# Substitutions in an antibody Fv against the archaeal protein DRN28_04125

The site on the archaeal UPF0235 protein DRN28_04125 poses a mixed chemical problem: a binder must accommodate a loop tryptophan and its proline neighbour while meeting both basic and acidic side chains around them. All structures and binding effects described here are computed, not measured.

Target sequence: MGRVEVVVKPSGKRSAVTGYDPWRGAFRVEVRAPPVKGRANSEVEEILAELLLVRRASVRVVGGATSRHKVVEVEGLSDEEISSRLKRACGEY

Starting Fv: VH: DVKLQESGGGLVQPGGSLKLSCAASGFTFSDFTMSWVRQTPEKRLEWVAYITRVRGEKYYPDTVKGRFTISRDNAKNTLYLQMNSLKEDTAMYYCARLPSMLTGEYESEVWGAGTTVTVSS VL: DIQMTQSPSSLSASLGGKVTITCKASQDIDDSLAWYQHKPGKGPRLLIHYADDLDPGIPSRFSGSGSGRDYSFSISNLEPEDIATYYCLQYRKGVTFGGGTKLEIK

Folding the sequences together gives this model.
Amino acid sequence: MGRVEVVVKPSGKRSAVTGYDPWRGAFRVEVRAPPVKGRANSEVEEILAELLLVRRASVRVVGGATSRHKVVEVEGLSDEEISSRLKRACGEY
Amino acid sequence: DVKLQESGGGLVQPGGSLKLSCAASGFTFSDFTMSWVRQTPEKRLEWVAYITRVRGEKYYPDTVKGRFTISRDNAKNTLYLQMNSLKEDTAMYYCARLPSMLTGEYESEVWGAGTTVTVSS
Amino acid sequence: DIQMTQSPSSLSASLGGKVTITCKASQDIDDSLAWYQHKPGKGPRLLIHYADDLDPGIPSRFSGSGSGRDYSFSISNLEPEDIATYYCLQYRKGVTFGGGTKLEIK
């Protein structure tokens, strides 16, 4: 089980990982969903599952459910694997 | 009590070297990205380096790249800054723990009180 | 590198009053902006991050706003403990502090 921190921009124009904020140690995730509990979290989980090439059921928001700062848990990947794949996906090499 | 204590500052000649230490206590050191930030005599704040918790990746601005090395010893709960080829580097150097949500709870940003480095002939 | 232009460089204000400080980035930083308080003999203190998100434990009389390249920070109901230098910081690409604003109480 690996974990990654994200910061979420709700009500956005796209559904994507848009960058990495090194000073916050978090990936930026833009979601189309409004800042309504549960909707933004589901979209974050979907985005990450797609980018990490894992099952949707393997990805869960486990902290910050009502906060723009969230921690996400991913089955089958280490912290290092998650970070590496997301950095490649958003061009932060 | 979360605490960061910098040490190793002092007077050094141009072209010289100095190694700063930051002792951490009251938290799980290995869970945090750590940073060095300096305040110049002109009261400007400048980021100097950070080292990630994931893979220990090190980042520097161009002003110190190639001259400074950030490192961490997780077993000793200590952050380091090796400074070589010192020149216009006189400043108060601060150690910082960057914030984290990794445990599921928000862990705030923490700073030390700083250690002074003076580069003078 | 992204440059941060912070204004004014110094301010003088009365207790109970309100002050506003601005930062302008050289390019769009998409709300990746923090505000710090710095007092002599101590390390900087995070007040606000992501432009308007107040750090836990910071009084609500501190506030931030803005988007794109243009950001503002305000302190209302000024207290003696607010005497400090305030800095913006961008973290969208690298890390860059603004030049600082020294706040004095008259």

HC and LC mark the binder's heavy and light chains, each numbered sequentially; residues without a chain label belong to the target. Each mutant is made from, and compared with, the working design, meaning the best one so far.

## 1. HC Tyr50→Asp

HC Tyr50, in CDR-H2, rests against Pro22. Aspartate here is predicted to strengthen binding, and the mutant becomes the working design. The new side chain only grazes Pro22 and Trp23, while contacts shift elsewhere: HC Met101 reaches Gly63, and LC Asp53 trades a hydrogen bond with His69 for a salt bridge with Arg68. Removing the ring may let the Fv settle differently.

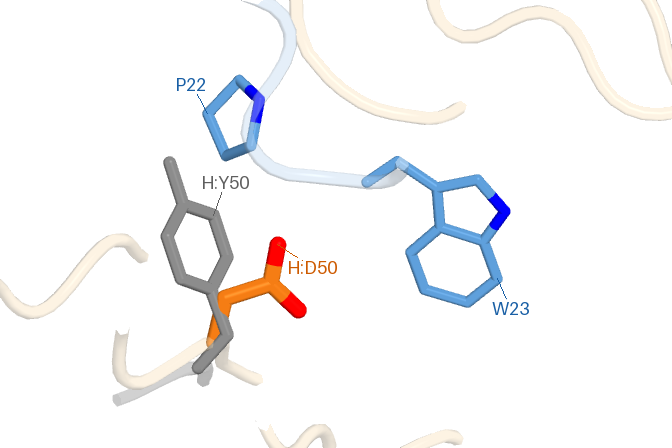
HC Tyr50→Asp beside Pro22 and Trp23, with the old side chain gray, the new one orange and target residues blue. Only one of the repeated predictions is pictured each time, with dashes for its possible hydrogen bonds; the description keeps to bonds found in a majority of the models.

## 2. HC Leu98→Phe

HC Leu98, in CDR-H3, lies against Trp23. Phenylalanine is predicted to weaken binding greatly. It touches Pro22, Trp23 and Arg24, but HC Trp111 loses Trp23, and hydrogen bonds from HC Thr103 to Arg3 and LC His49 to Arg24 disappear. The ring probably crowds the tryptophan's pocket.

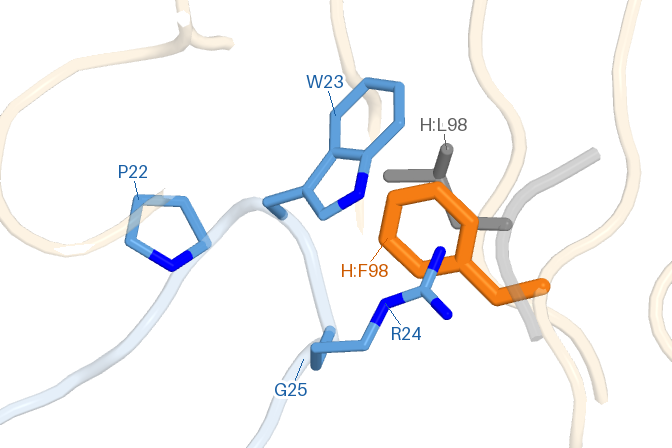
HC Leu98→Phe with Pro22, Trp23, Arg24 and Gly25.

## 3. HC Glu109→Asn

HC Glu109, in CDR-H3, forms a salt bridge with Arg24. The substitution is predicted to weaken binding. Asparagine, shorter and neutral, keeps no lasting target contact, and the lost charge pairing apparently outweighs new packing around CDR-H2.

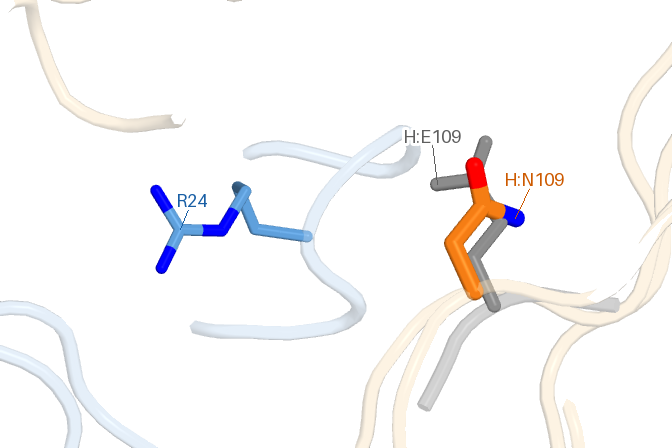
HC Glu109→Asn near Arg24.

## 4. HC Ser35→Tyr

HC Ser35, in CDR-H1, just brushes Trp23. With tyrosine, binding is predicted to weaken sharply. The ring does meet Trp23, but the same HC Trp111, HC Thr103 and LC His49 contacts vanish as in mutant 2, again suggesting an overfilled pocket.

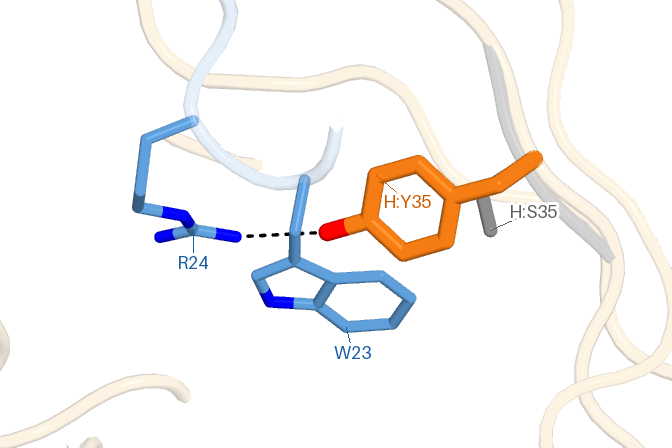
HC Ser35→Tyr beside Trp23 and Arg24.

## 5. HC Arg53→Tyr

HC Arg53, in CDR-H2, forms a salt bridge with helical Asp79 and a hydrogen bond to the Arg3 backbone. Tyrosine is predicted to weaken binding. It only skims Arg3, Glu5 and Asp79; a neutral ring seems a poor replacement for a cation between acidic residues.

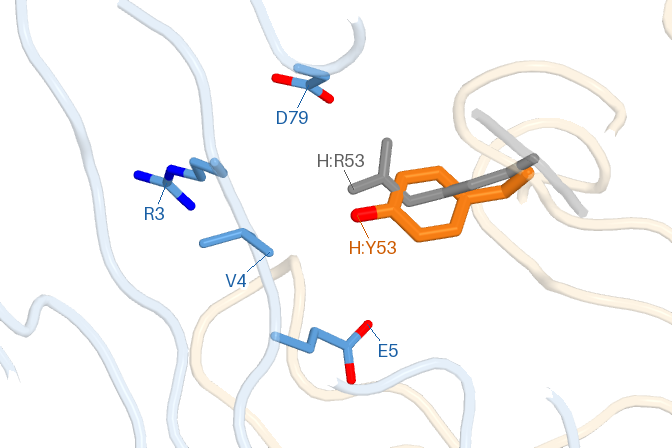
HC Arg53→Tyr among Arg3, Val4, Glu5 and Asp79.

## 6. LC Tyr50→Arg

LC Tyr50, in CDR-L2, packs against Val7, Arg24 and Arg68 and makes a backbone hydrogen bond with Arg68. The change is predicted to weaken binding. Arginine gives up these contacts and puts positive charge near Arg68, which also loses its bridge to LC Asp53. Repulsion and lost packing probably both contribute.

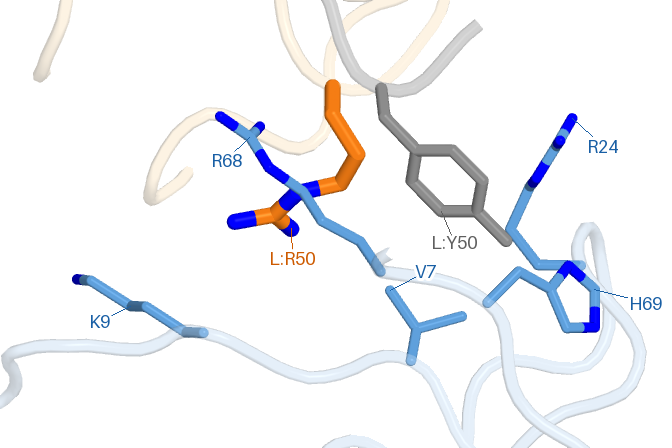
LC Tyr50→Arg with Val7, Lys9, Arg24, Arg68 and His69.

## 7. HC Ser35→Gly and HC Glu57→Pro

HC Ser35 lightly touches Trp23, and HC Glu57, in CDR-H2, pairs with Lys87. Together the substitutions are predicted to weaken binding severely. Glycine makes no stable contact, and proline cannot form the salt bridge. Both also alter backbone flexibility, and their effects cannot be separated.

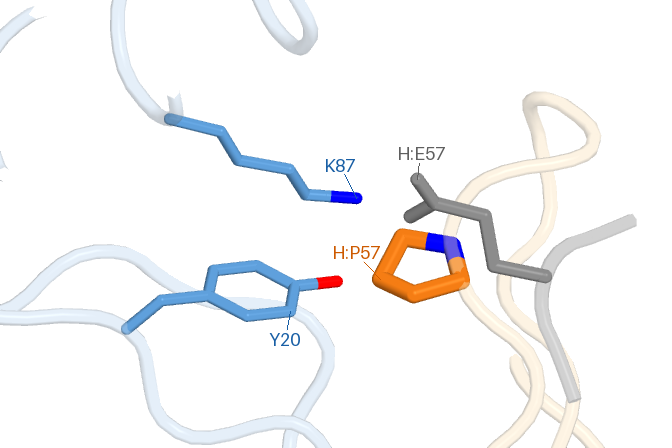
HC Glu57→Pro near Tyr20 and Lys87.

## 8. LC Asp53→Ser

LC Asp53, in CDR-L2, is salt-bridged to Arg68. Serine is predicted to weaken binding. It has no persistent target contact, and CDR-H3 loses contacts with Arg3, Glu5 and Arg24. The acid probably helps anchor the Fv at Arg68.

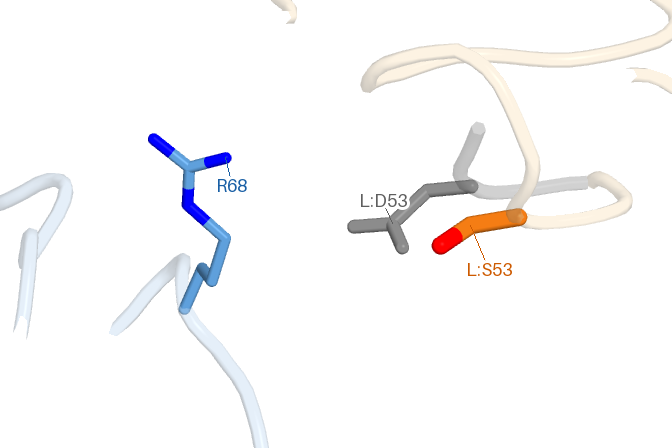
LC Asp53→Ser near Arg68.

## 9. HC Leu98→Glu

Glutamate replaces the leucine lining the Trp23 pocket. This is predicted to weaken binding substantially. It still touches Trp23 and adds a hydrogen bond to the Arg24 backbone, but LC His49 loses its own bond to Arg24. One hydrogen bond is unlikely to repay the cost of burying a carboxylate.

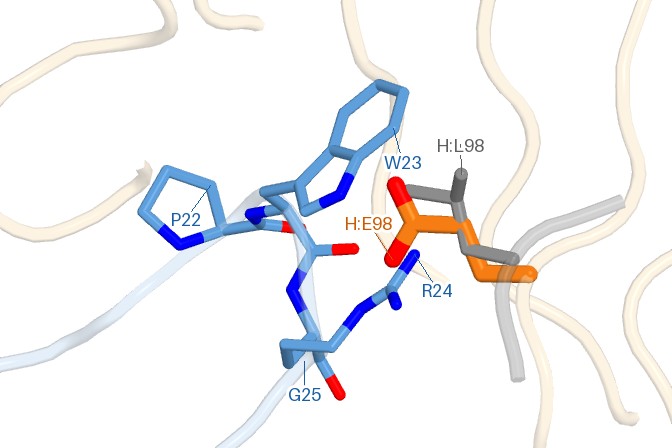
HC Leu98→Glu with Pro22, Trp23, Arg24 and Gly25.

## 10. HC Arg53→Lys

Lysine keeps the charge of the arginine that links Asp79 and the Arg3 backbone. The exchange is predicted to weaken binding. Lysine abandons both partners and pairs with Glu5. With mutant 5, this suggests that the reach and multiple hydrogen-bond donors of arginine matter beyond its charge.

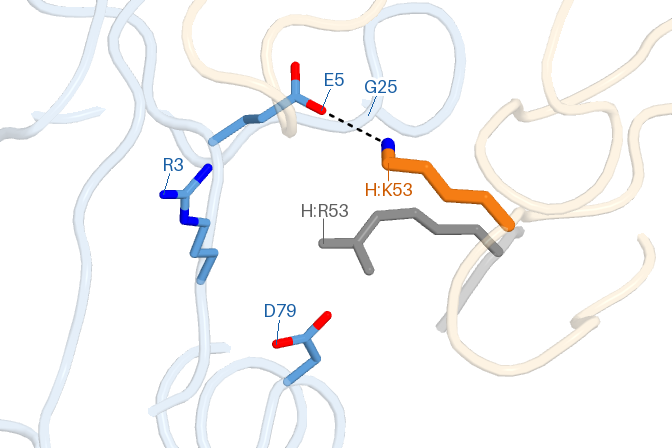
HC Arg53→Lys among Arg3, Glu5, Gly25 and Asp79.

## 11. LC Tyr50→Arg and LC Asp52→Val

Both CDR-L2 residues engage Arg68, the tyrosine by packing and a backbone hydrogen bond, the aspartate by a salt bridge. The pair is predicted to weaken binding. Arginine retains Val7 but again sits close to Arg68, and valine makes no regular contact. Since arginine alone is unfavorable, the valine's share is uncertain.

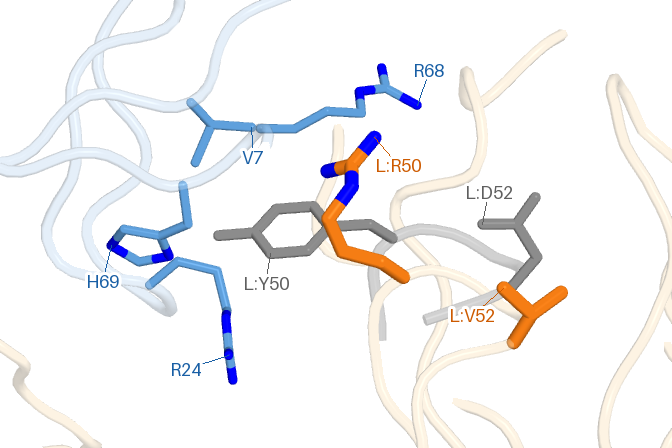
LC Tyr50→Arg and LC Asp52→Val with Val7, Arg24, Arg68 and His69.

## 12. HC Met101→Ser

HC Met101, in CDR-H3, covers Gly63, His69 and Val71 and makes a backbone hydrogen bond with Glu5. Shortening it to serine is predicted to weaken binding. The hydrogen bond survives but the packing does not, implying that this strand surface needs a long nonpolar side chain.

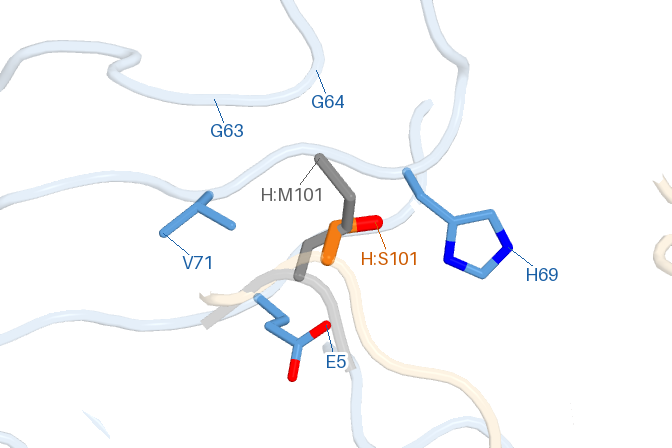
HC Met101→Ser with Glu5, Gly63, Gly64, His69 and Val71.

## 13. HC Thr33→Val and LC Asp53→Glu

HC Thr33, in CDR-H1, grazes Pro22, while LC Asp53 pairs with Arg68. The combination is predicted to strengthen binding, and both substitutions enter the working design. Valine remains in marginal contact with Pro22 and Gly25. Glutamate keeps the salt bridge, packs along Arg68 and hydrogen-bonds to its backbone, and LC Asp31 also pairs with Arg68. The longer acid is a plausible contributor, but neither substitution is tested alone.

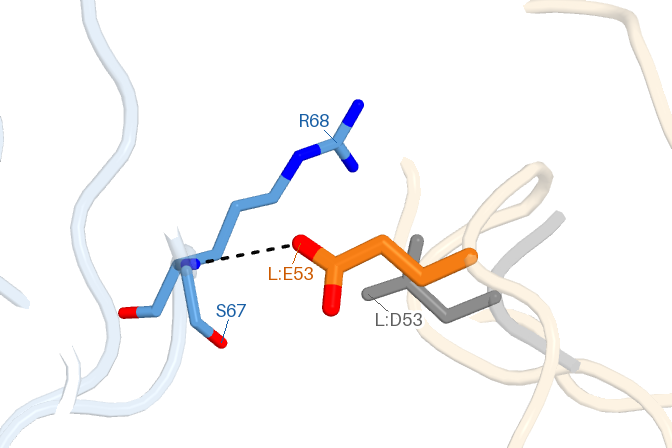
LC Asp53→Glu beside Ser67 and Arg68.

## 14. HC Ser35→Ala

HC Ser35 is still only at the margin of Trp23. Alanine is predicted to strengthen binding and is carried forward. Both it and HC Asp50 now pack against Trp23, although HC Val37 loses that contact and HC Glu109 loses its Arg24 bridge. A methyl group probably suits the indole better than a hydroxyl does, without tyrosine's bulk.

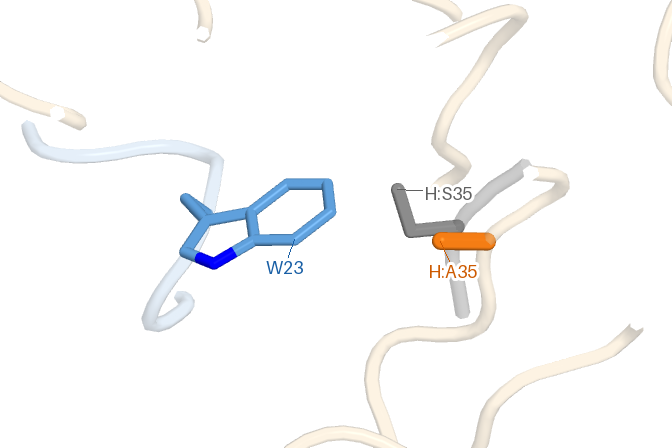
HC Ser35→Ala beside Trp23.

## 15. LC Asp30→Glu

LC Asp30, in CDR-L1, forms a salt bridge with Lys9. Glutamate is predicted to leave binding essentially unchanged, so aspartate stays. The longer side chain hardly touches Lys9, and the contacts do not explain why this costs so little.

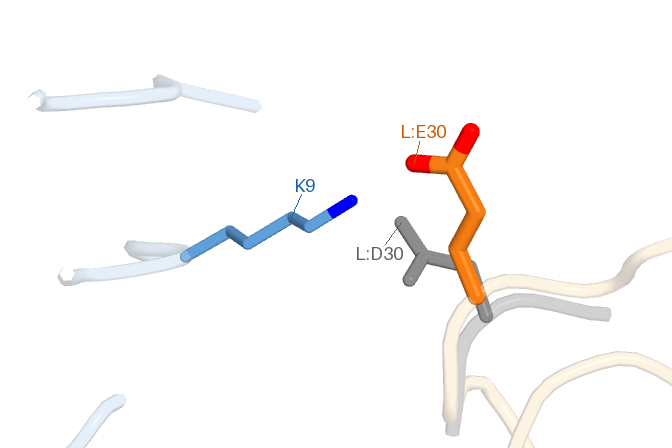
LC Asp30→Glu near Lys9.

## What the target wants from a binder

The best design is mutant 14, carrying HC Thr33→Val, HC Ser35→Ala, HC Tyr50→Asp and LC Asp53→Glu. Its modelled interface is confident, and it is predicted to bind far more strongly than the starting Fv.

Final Fv: VH: DVKLQESGGGLVQPGGSLKLSCAASGFTFSDFVMAWVRQTPEKRLEWVADITRVRGEKYYPDTVKGRFTISRDNAKNTLYLQMNSLKEDTAMYYCARLPSMLTGEYESEVWGAGTTVTVSS VL: DIQMTQSPSSLSASLGGKVTITCKASQDIDDSLAWYQHKPGKGPRLLIHYADELDPGIPSRFSGSGSGRDYSFSISNLEPEDIATYYCLQYRKGVTFGGGTKLEIK

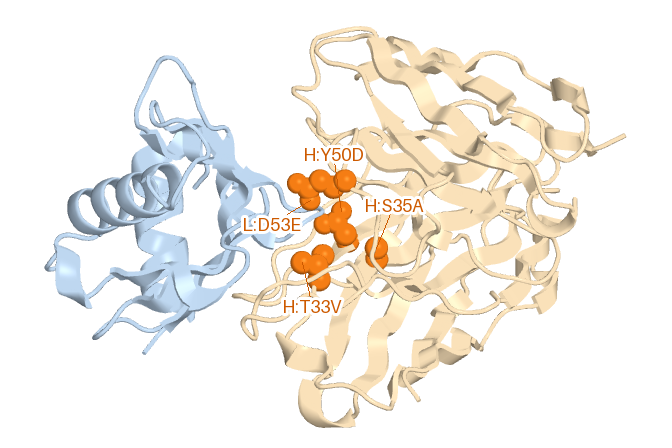
The final complex, with the target pale blue, the binder pale orange and side chains that differ from the start as orange spheres.

The predictions favor a close-fitting, largely nonpolar pocket for Trp23, with alanine at HC 35 and leucine at HC 98, alongside HC Trp47, LC Leu89, LC Tyr91 and LC Val95. At HC 50, aspartate is preferred to tyrosine.

Around Arg68 they favor LC Tyr50 surrounded by acids, including one at LC 53. Elsewhere they favor arginine at HC 53 for Asp79, methionine at HC 101 for the His69 and Val71 surface, and glutamate over asparagine at HC 109, although its bridge to Arg24 does not persist. CDR-H3 also holds Arg3 and Glu5 through backbone hydrogen bonds, and the one from HC Thr103 disappears in most of the unfavorable mutants.

The changes to avoid, on these predictions, are aromatic bulk at HC 35 or HC 98, charge at HC 98, a cation beside Arg68, and glycine at HC 35 combined with proline at HC 57.